User: The target is a phage protein with this sequence: MKLKMHTPDGSVIVESNLVTQFYPDFDSGGELTTIETVSPTGETFSVKVKHSFMQVTGALATAWSVDEKKAEGAAQ
The starting binder is a nanobody with this sequence: QVQLVESGGGMVQPGGSLRLSCAASGFTIYDYYMSWVRRAPGKGPEWVSVINPGSSIESYADSVEGRFTISRDNAKNTLYLQMNSLKPEDTALYYCARSKSPYLGDNDYWGQGTQVTVSS

Here is the predicted structure of the unmutated complex.
């Protein structure tokens, strides 16, 4: 799924299937979360979002459940 | 009594717009994962969009991203789906659904649905 998240400067679209890792931003005291993604060619990108780690965790869990269900249907 | 009531469906030409509403009662929508789910004729359910509890993180299916916008009005306890640039493949019965958890299949309450028909 495509996730629209807030950033300090506006918003960003995160593709759930390309997320490799995410973690709380230490310098913000948890106000921001860093999300790392990889392109199909192996290039890595990082974005800081104005959402807590728990909020990002919940959104990705939903998106990955949807992505997994679509992939299972396509494989069969 | 948890209740979800969808409205705003109708017939529209391709390229048109509609705004769906889901009036919620018996709970506070801000505290739950709220979803729009559609069923096209002869197809299974598709989670079109989800909005997180407590945040404004919005998730979209690839087929609707950039055209549809989920939102909520916490004062009215109402969920919305703004649908722009509608296509015939968007024709479906659109449901509002609630979940306590992020996982697919944990939706515990559903509305009756509102029909959207896109044809020339």
């Amino acid at each position: 799924m495509k996730l629209k998240m807030h950033t300090p400067d506006g918003s960003v679209i995160v593709e759930s299937n390309l997320v490799t890792q995410f973690y709380p931003d230490f310098d913000s005291g948890g106000e921001l979360t860093t999300i790392e993604t990889v392109s199909p060619t192996g290039e890595t990108f990082s974005v800081k979002v104005k959402h807590s780690f728990m909020q990002v965790t919940g959104a990705l869990a939903t998106a990955w459940s949807v992505d997994e269900k679509k992939a299972e249907g396509a494989a069969q | 009594q948890v209740q979800l009531v969808e409205s705003g469906g109708g017939m529209v030409q391709p390229g048109g717009s509609l705004r769906l509403s889901c009036a919620a009662s018996g709970f506070t929508i801000y505290d739950y994962y709220m979803s729009w789910v559609r069923r096209a004729p002869g197809k299974g359910p598709e989670w079109v969009s989800v909005i997180n509890p407590g945040s404004s993180i919005e998730s979209y299916a690839d087929s609707v991203e950039g055209r549809f916008t989920i939102s909520r009005d916490n004062a009215k306890n109402t969920l919305y789906l703004q649908m722009n640039s509608l296509k015939p493949e968007d024709t479906a019965l659109y449901y509002c659904a609630r979940s306590k958890s992020p996982y697919l299949g944990d939706n515990d309450y559903w509305g009756q649905g509102t029909q959207v028909t896109v044809s020339s």
Where do they meet?

Expert: All structures and outcomes here are computed predictions, untested by experiment. Numbering is sequential along each chain, not by an antibody scheme.

The binder's CDR2 and the adjoining framework run alongside a target strand, making backbone hydrogen bonds to target K2 and K4. CDR2 also reaches target H51 and the helical surface around Q55. CDR1 meets that surface at target G58, and CDR3 follows it from A61 to K69. Each design is compared with the template, the best sequence so far.

User: Could K100E in CDR3 boost binding?

Expert: No, predicted binding stays about level. Neither lysine nor glutamate keeps a lasting contact with the target, which probably explains why reversing the charge matters so little. The template keeps K100.

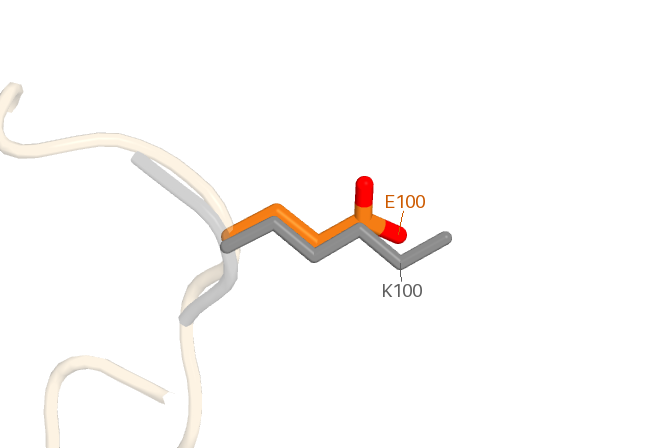
Binder mutation K100E, with the old side chain gray and the new one orange; target residues, blue in close-ups, are too distant to appear here. In every panel, a dashed line is a polar contact in that particular model; the text counts only contacts that most of the models share.

User: What is the expected effect of S56M in CDR2?

Expert: Essentially none is expected. Serine hydrogen-bonds to target H6, while methionine rests against that histidine. One modest contact seems to replace another, and the mutation is not kept.

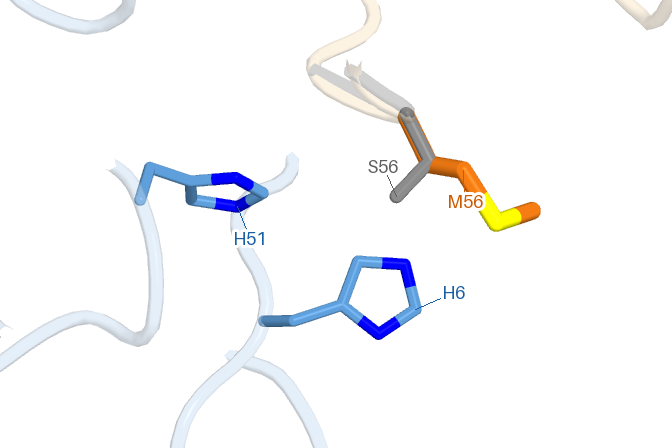
Binder mutation S56M beside target H6 and H51.

User: Is S55H, next door, harmful or helpful?

Expert: Neither; it is predicted to be roughly neutral. Serine lies against target Q55, whereas the histidine variant makes a backbone hydrogen bond to it. Binder Y103 also gains contact with target A61, but the template stays as it is.

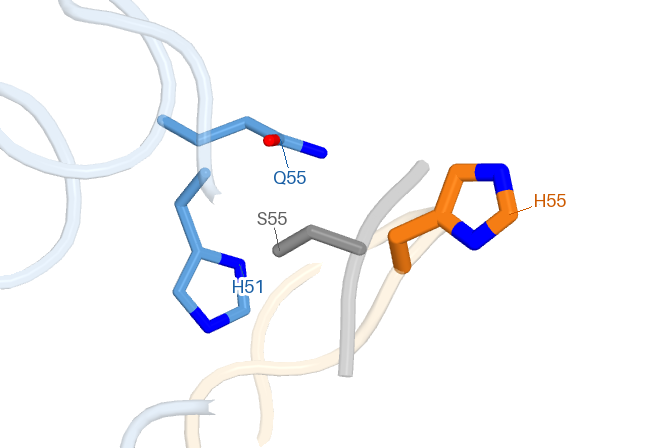
Binder mutation S55H beside target H51 and Q55.

User: Could S56N strengthen binding?

Expert: No, modelled binding is about the same. Asparagine gives up serine's hydrogen bond to target H6 and only grazes K4, H6 and H51, suggesting that the bond contributes little. The template retains S56.

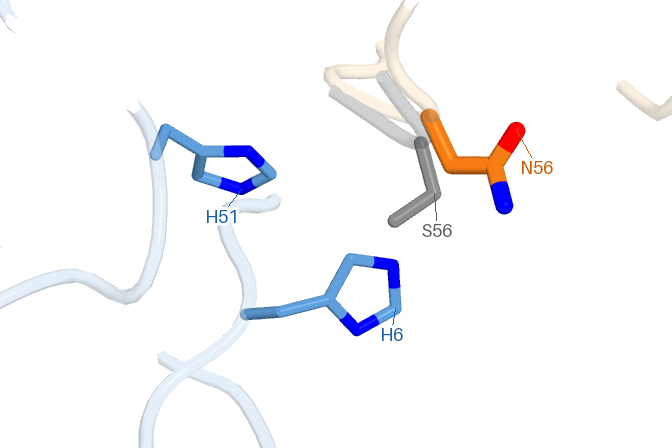
Binder mutation S56N with target H6 and H51.

User: What should I expect from L104P in CDR3?

Expert: It is expected to enhance binding. Proline sits against target S65, V66 and K69, just as leucine does. The new hydrogen bonds appear in CDR2: binder N52 and the P53 backbone each gain one to target Q55, and binder S55 gains one to target H51. Proline restricts the backbone, so it may hold CDR3 in a shape that seats the whole binder better. This design becomes the template.

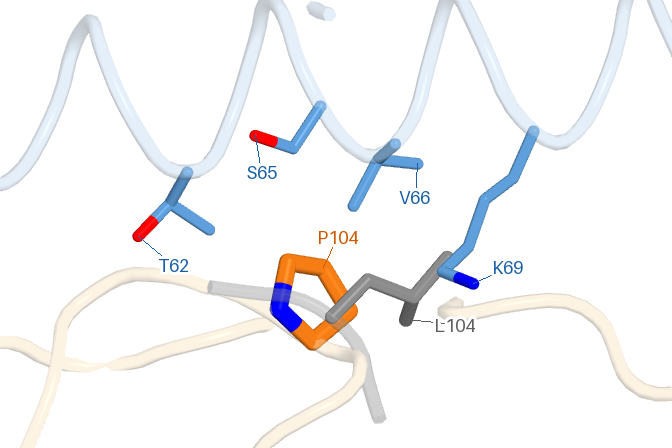
Binder mutation L104P with target T62, S65, V66 and K69.

User: Does S56D help or harm the complex?

Expert: Neither, according to the prediction. In this template serine only brushes target K4, H6 and H51, and so does aspartate. Binder W47 gains contact with target K69, while binder S55 loses its bond to target H51. The mutation is not carried forward.

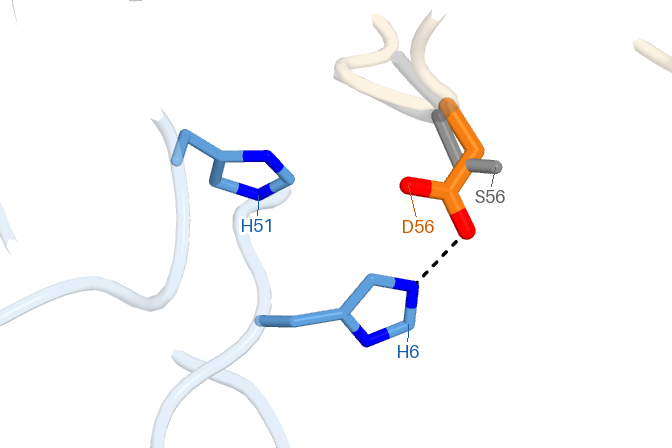
Binder mutation S56D near target H6 and H51.

User: Could G105D in CDR3 boost binding?

Expert: Yes, the predicted gain is large. Glycine hardly reaches target K69, but aspartate forms a salt bridge with it. Framework residue W47 of the binder also settles against that lysine. Pairing its positive charge with a carboxylate probably drives the gain. The template now carries L104P and G105D.

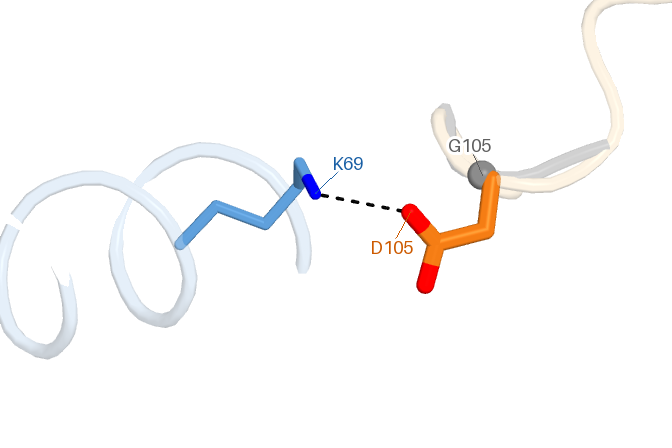
Binder mutation G105D with target K69.

User: What is the expected effect of Y33F in CDR1?

Expert: It is expected to diminish binding. Both rings lie against target G58, but without the hydroxyl, binder N52 and P53 each lose a hydrogen bond to target Q55. The hydroxyl may help position CDR2, though tyrosine's own target contact does not show how. The template keeps Y33.

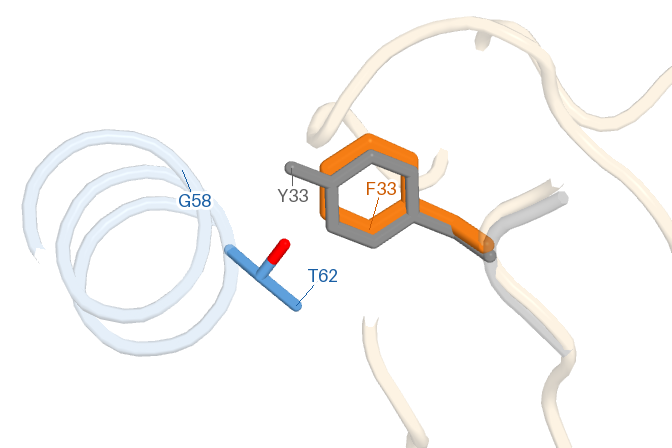
Binder mutation Y33F with target G58 and T62.

User: Is N52Q in CDR2 harmful or helpful?

Expert: Harmful, in the prediction. Asparagine hydrogen-bonds to both the backbone and the side chain of target Q55. Glutamine keeps only the backbone bond and leans on target A59. Binder Y33 also loses contact with target G58, and binder P53 and S55 lose their bonds to target Q55 and H51. The longer amide seems to fit poorly, so N52 stays.

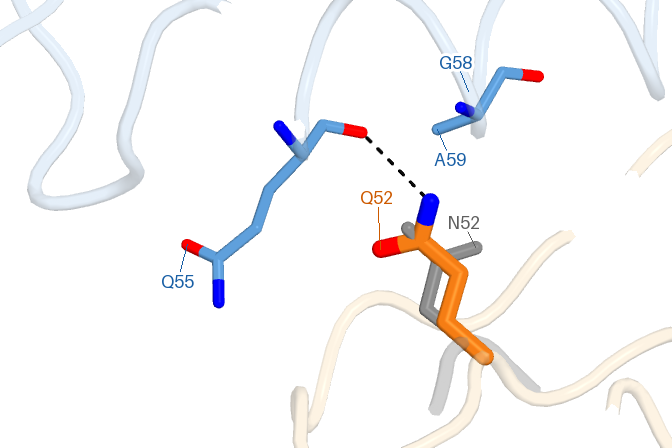
Binder mutation N52Q with target Q55, G58 and A59.

User: Could restoring leucine with P104L improve binding?

Expert: No, predicted binding falls sharply. Leucine touches the same target residues, S65, V66 and K69, but binder Y103 loses contact with target A61, and binder E58 no longer nestles against target K4. This again suggests that proline acts through loop shape, and it stays in the template.

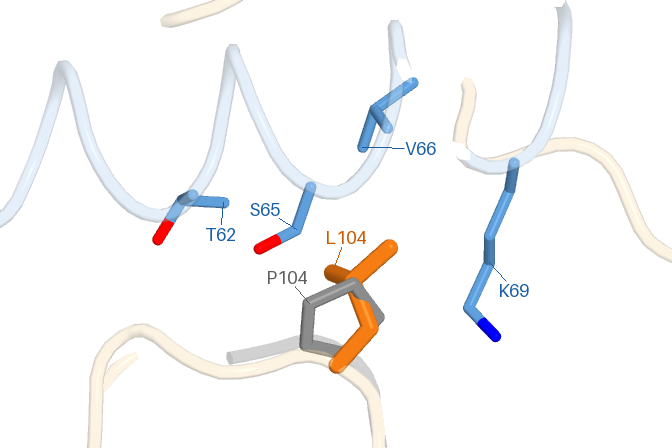
Binder mutation P104L with target T62, S65, V66 and K69.

User: What is D105R expected to do?

Expert: It is expected to weaken binding greatly. The salt bridge to target K69 disappears, and arginine finds no stable partner. Its positive charge is probably unwelcome beside the lysine. The template keeps D105.

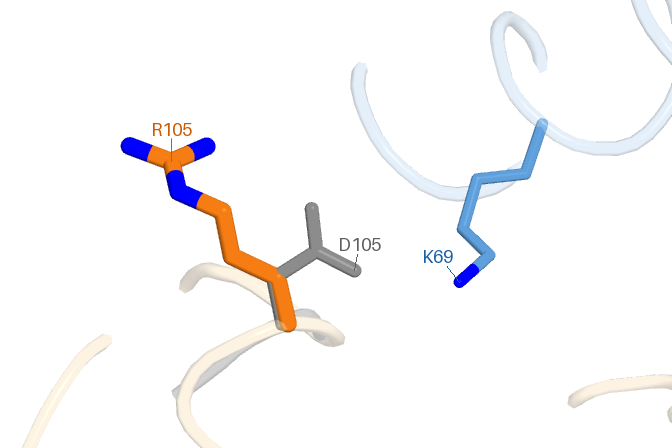
Binder mutation D105R with target K69.

User: Is S56K helpful or harmful?

Expert: It is predicted to be harmful. Like serine, lysine only skims target K4, H6 and H51, but binder N52 and P53 each lose a bond to target Q55. Since methionine, asparagine and aspartate are tolerated in earlier templates, positive charge near target K4 may be the problem. S56 remains.

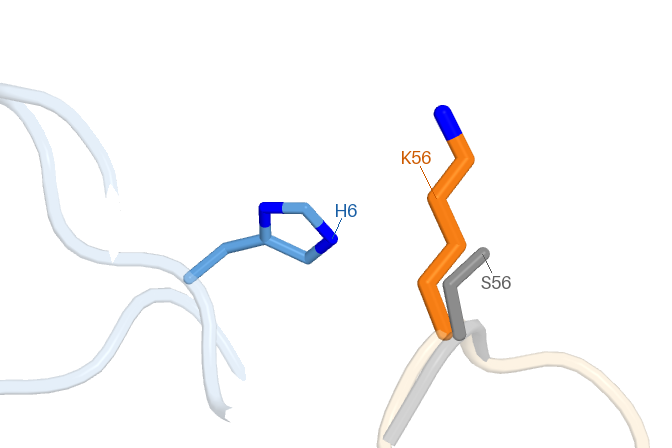
Binder mutation S56K near target H6.

User: Could Y33I boost binding?

Expert: No, modelled binding is much weaker. Isoleucine contacts target T62 instead of G58. Binder N52 trades its hydrogen bonds with target Q55 for one with T62, and binder P53 also lets go of Q55. A flat ring probably covers the exposed surface at a glycine better than a branched side chain does. Tyrosine stays.

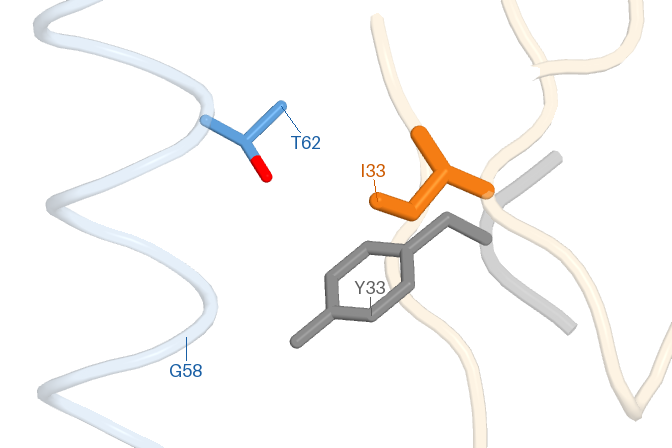
Binder mutation Y33I with target G58 and T62.

User: What effect is expected from I57M in CDR2?

Expert: A large loss of binding is expected. Both side chains sit among target M5, H51, Q55, V56 and A59, so those contacts alone do not explain it. Elsewhere, binder N52 loses its bond to the target Q55 side chain, and binder E58 stops resting against target K4. Compact, branched isoleucine may anchor CDR2 more firmly than flexible methionine. The template is unchanged.

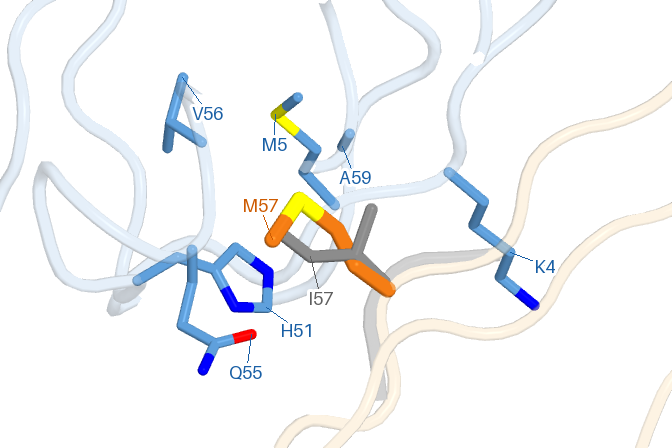
Binder mutation I57M with target K4, M5, H51, Q55, V56 and A59.

User: Does S55V harm or help?

Expert: It harms predicted binding considerably. Valine still touches target Q55 but cannot make serine's hydrogen bond to target H51. Binder N52 and P53 each lose a bond to target Q55, and binder I57 loses contact with target V56. Since histidine is tolerated in the starting sequence, branching close to the backbone is a likelier cause than size alone. Serine stays.

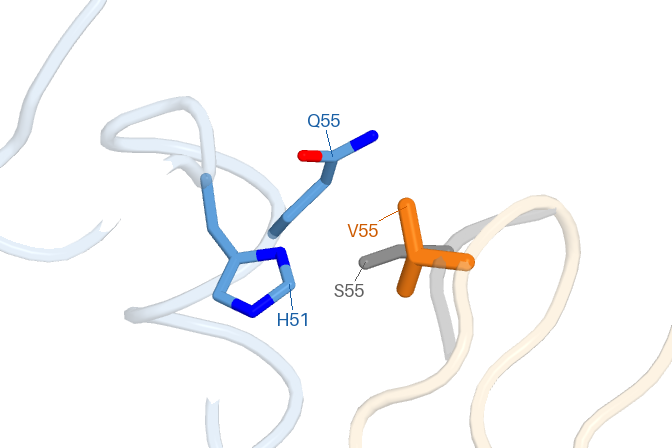
Binder mutation S55V with target H51 and Q55.

User: Could N52I strengthen binding?

Expert: No, the prediction is far worse. Isoleucine lacks the amide that hydrogen-bonds to target Q55, a plausible cause, but the binder's placement is too uncertain to describe new contacts. The template keeps N52.

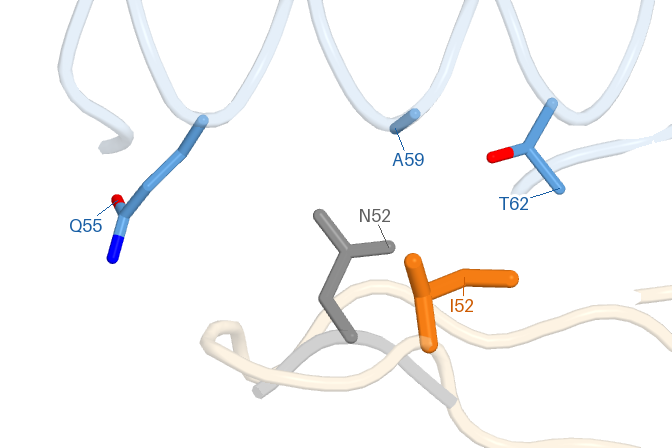
Binder mutation N52I with target Q55, A59 and T62.

User: What is the expected effect of P104V?

Expert: It is expected to reduce binding. Valine keeps contact with target S65 and V66 and adds a backbone hydrogen bond to S65, but loses K69. The new bond apparently cannot replace proline's rigidity and fit, so P104 remains.

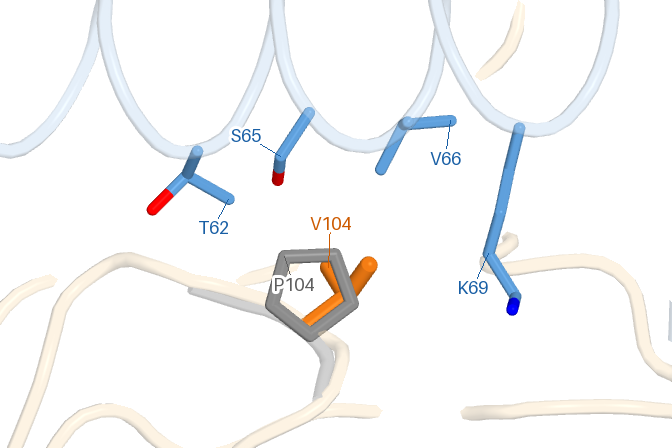
Binder mutation P104V with target T62, S65, V66 and K69.

User: Is S55G harmful or helpful?

Expert: Neither; predicted binding is roughly unchanged. Glycine loses the bond to target H51 and makes only glancing contact with target Q55. That bond therefore looks dispensable, which supports shape as the trouble with valine. The template keeps S55.

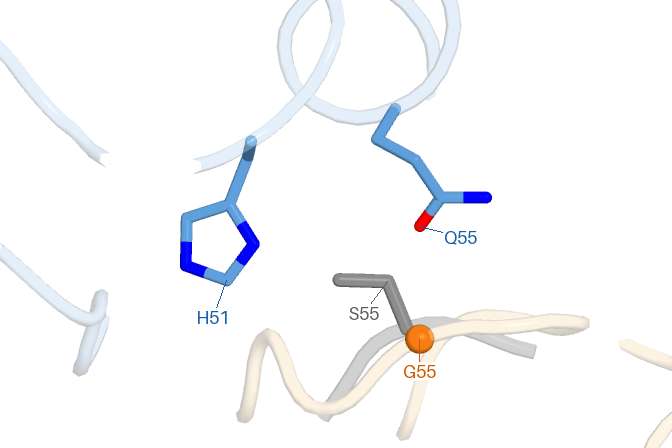
Binder mutation S55G with target H51 and Q55.

User: Which design is best overall?

Expert: The one carrying L104P and G105D, which is predicted to bind far better than the start and has a confidently modelled interface. Its sequence is: QVQLVESGGGMVQPGGSLRLSCAASGFTIYDYYMSWVRRAPGKGPEWVSVINPGSSIESYADSVEGRFTISRDNAKNTLYLQMNSLKPEDTALYYCARSKSPYPDDNDYWGQGTQVTVSS

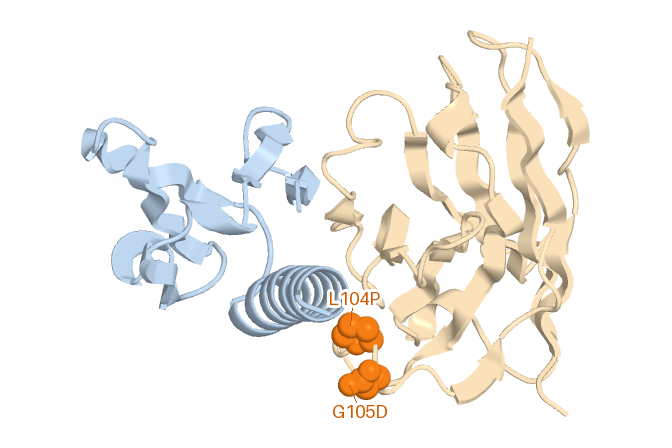
The final complex, with the target pale blue, the binder pale orange and the side chains changed by L104P and G105D as orange spheres.

User: What does this target want from a binder?

Expert: In CDR3, the predictions favor proline at 104 against target S65, V66 and K69, and a negatively charged aspartate at 105 to pair with K69. In the other loops, they favor tyrosine at 33 over target G58, asparagine's short amide at 52 for target Q55, and isoleucine at 57 among target M5, V56 and their neighbors.

The modelled interface also includes backbone bonds from binder E58 and Y60 to the target strand, and helix contacts from binder W47, V50 and P102, though no mutation probes these.

Binder positions 55, 56 and 100 accept some changes without predicted gain. The predictions argue against positive charge at 56 or 105, valine at 55, and leucine or valine at 104. Even the conservative swaps Y33F, N52Q and I57M are disfavored, and each disturbs the hydrogen bonds around target Q55.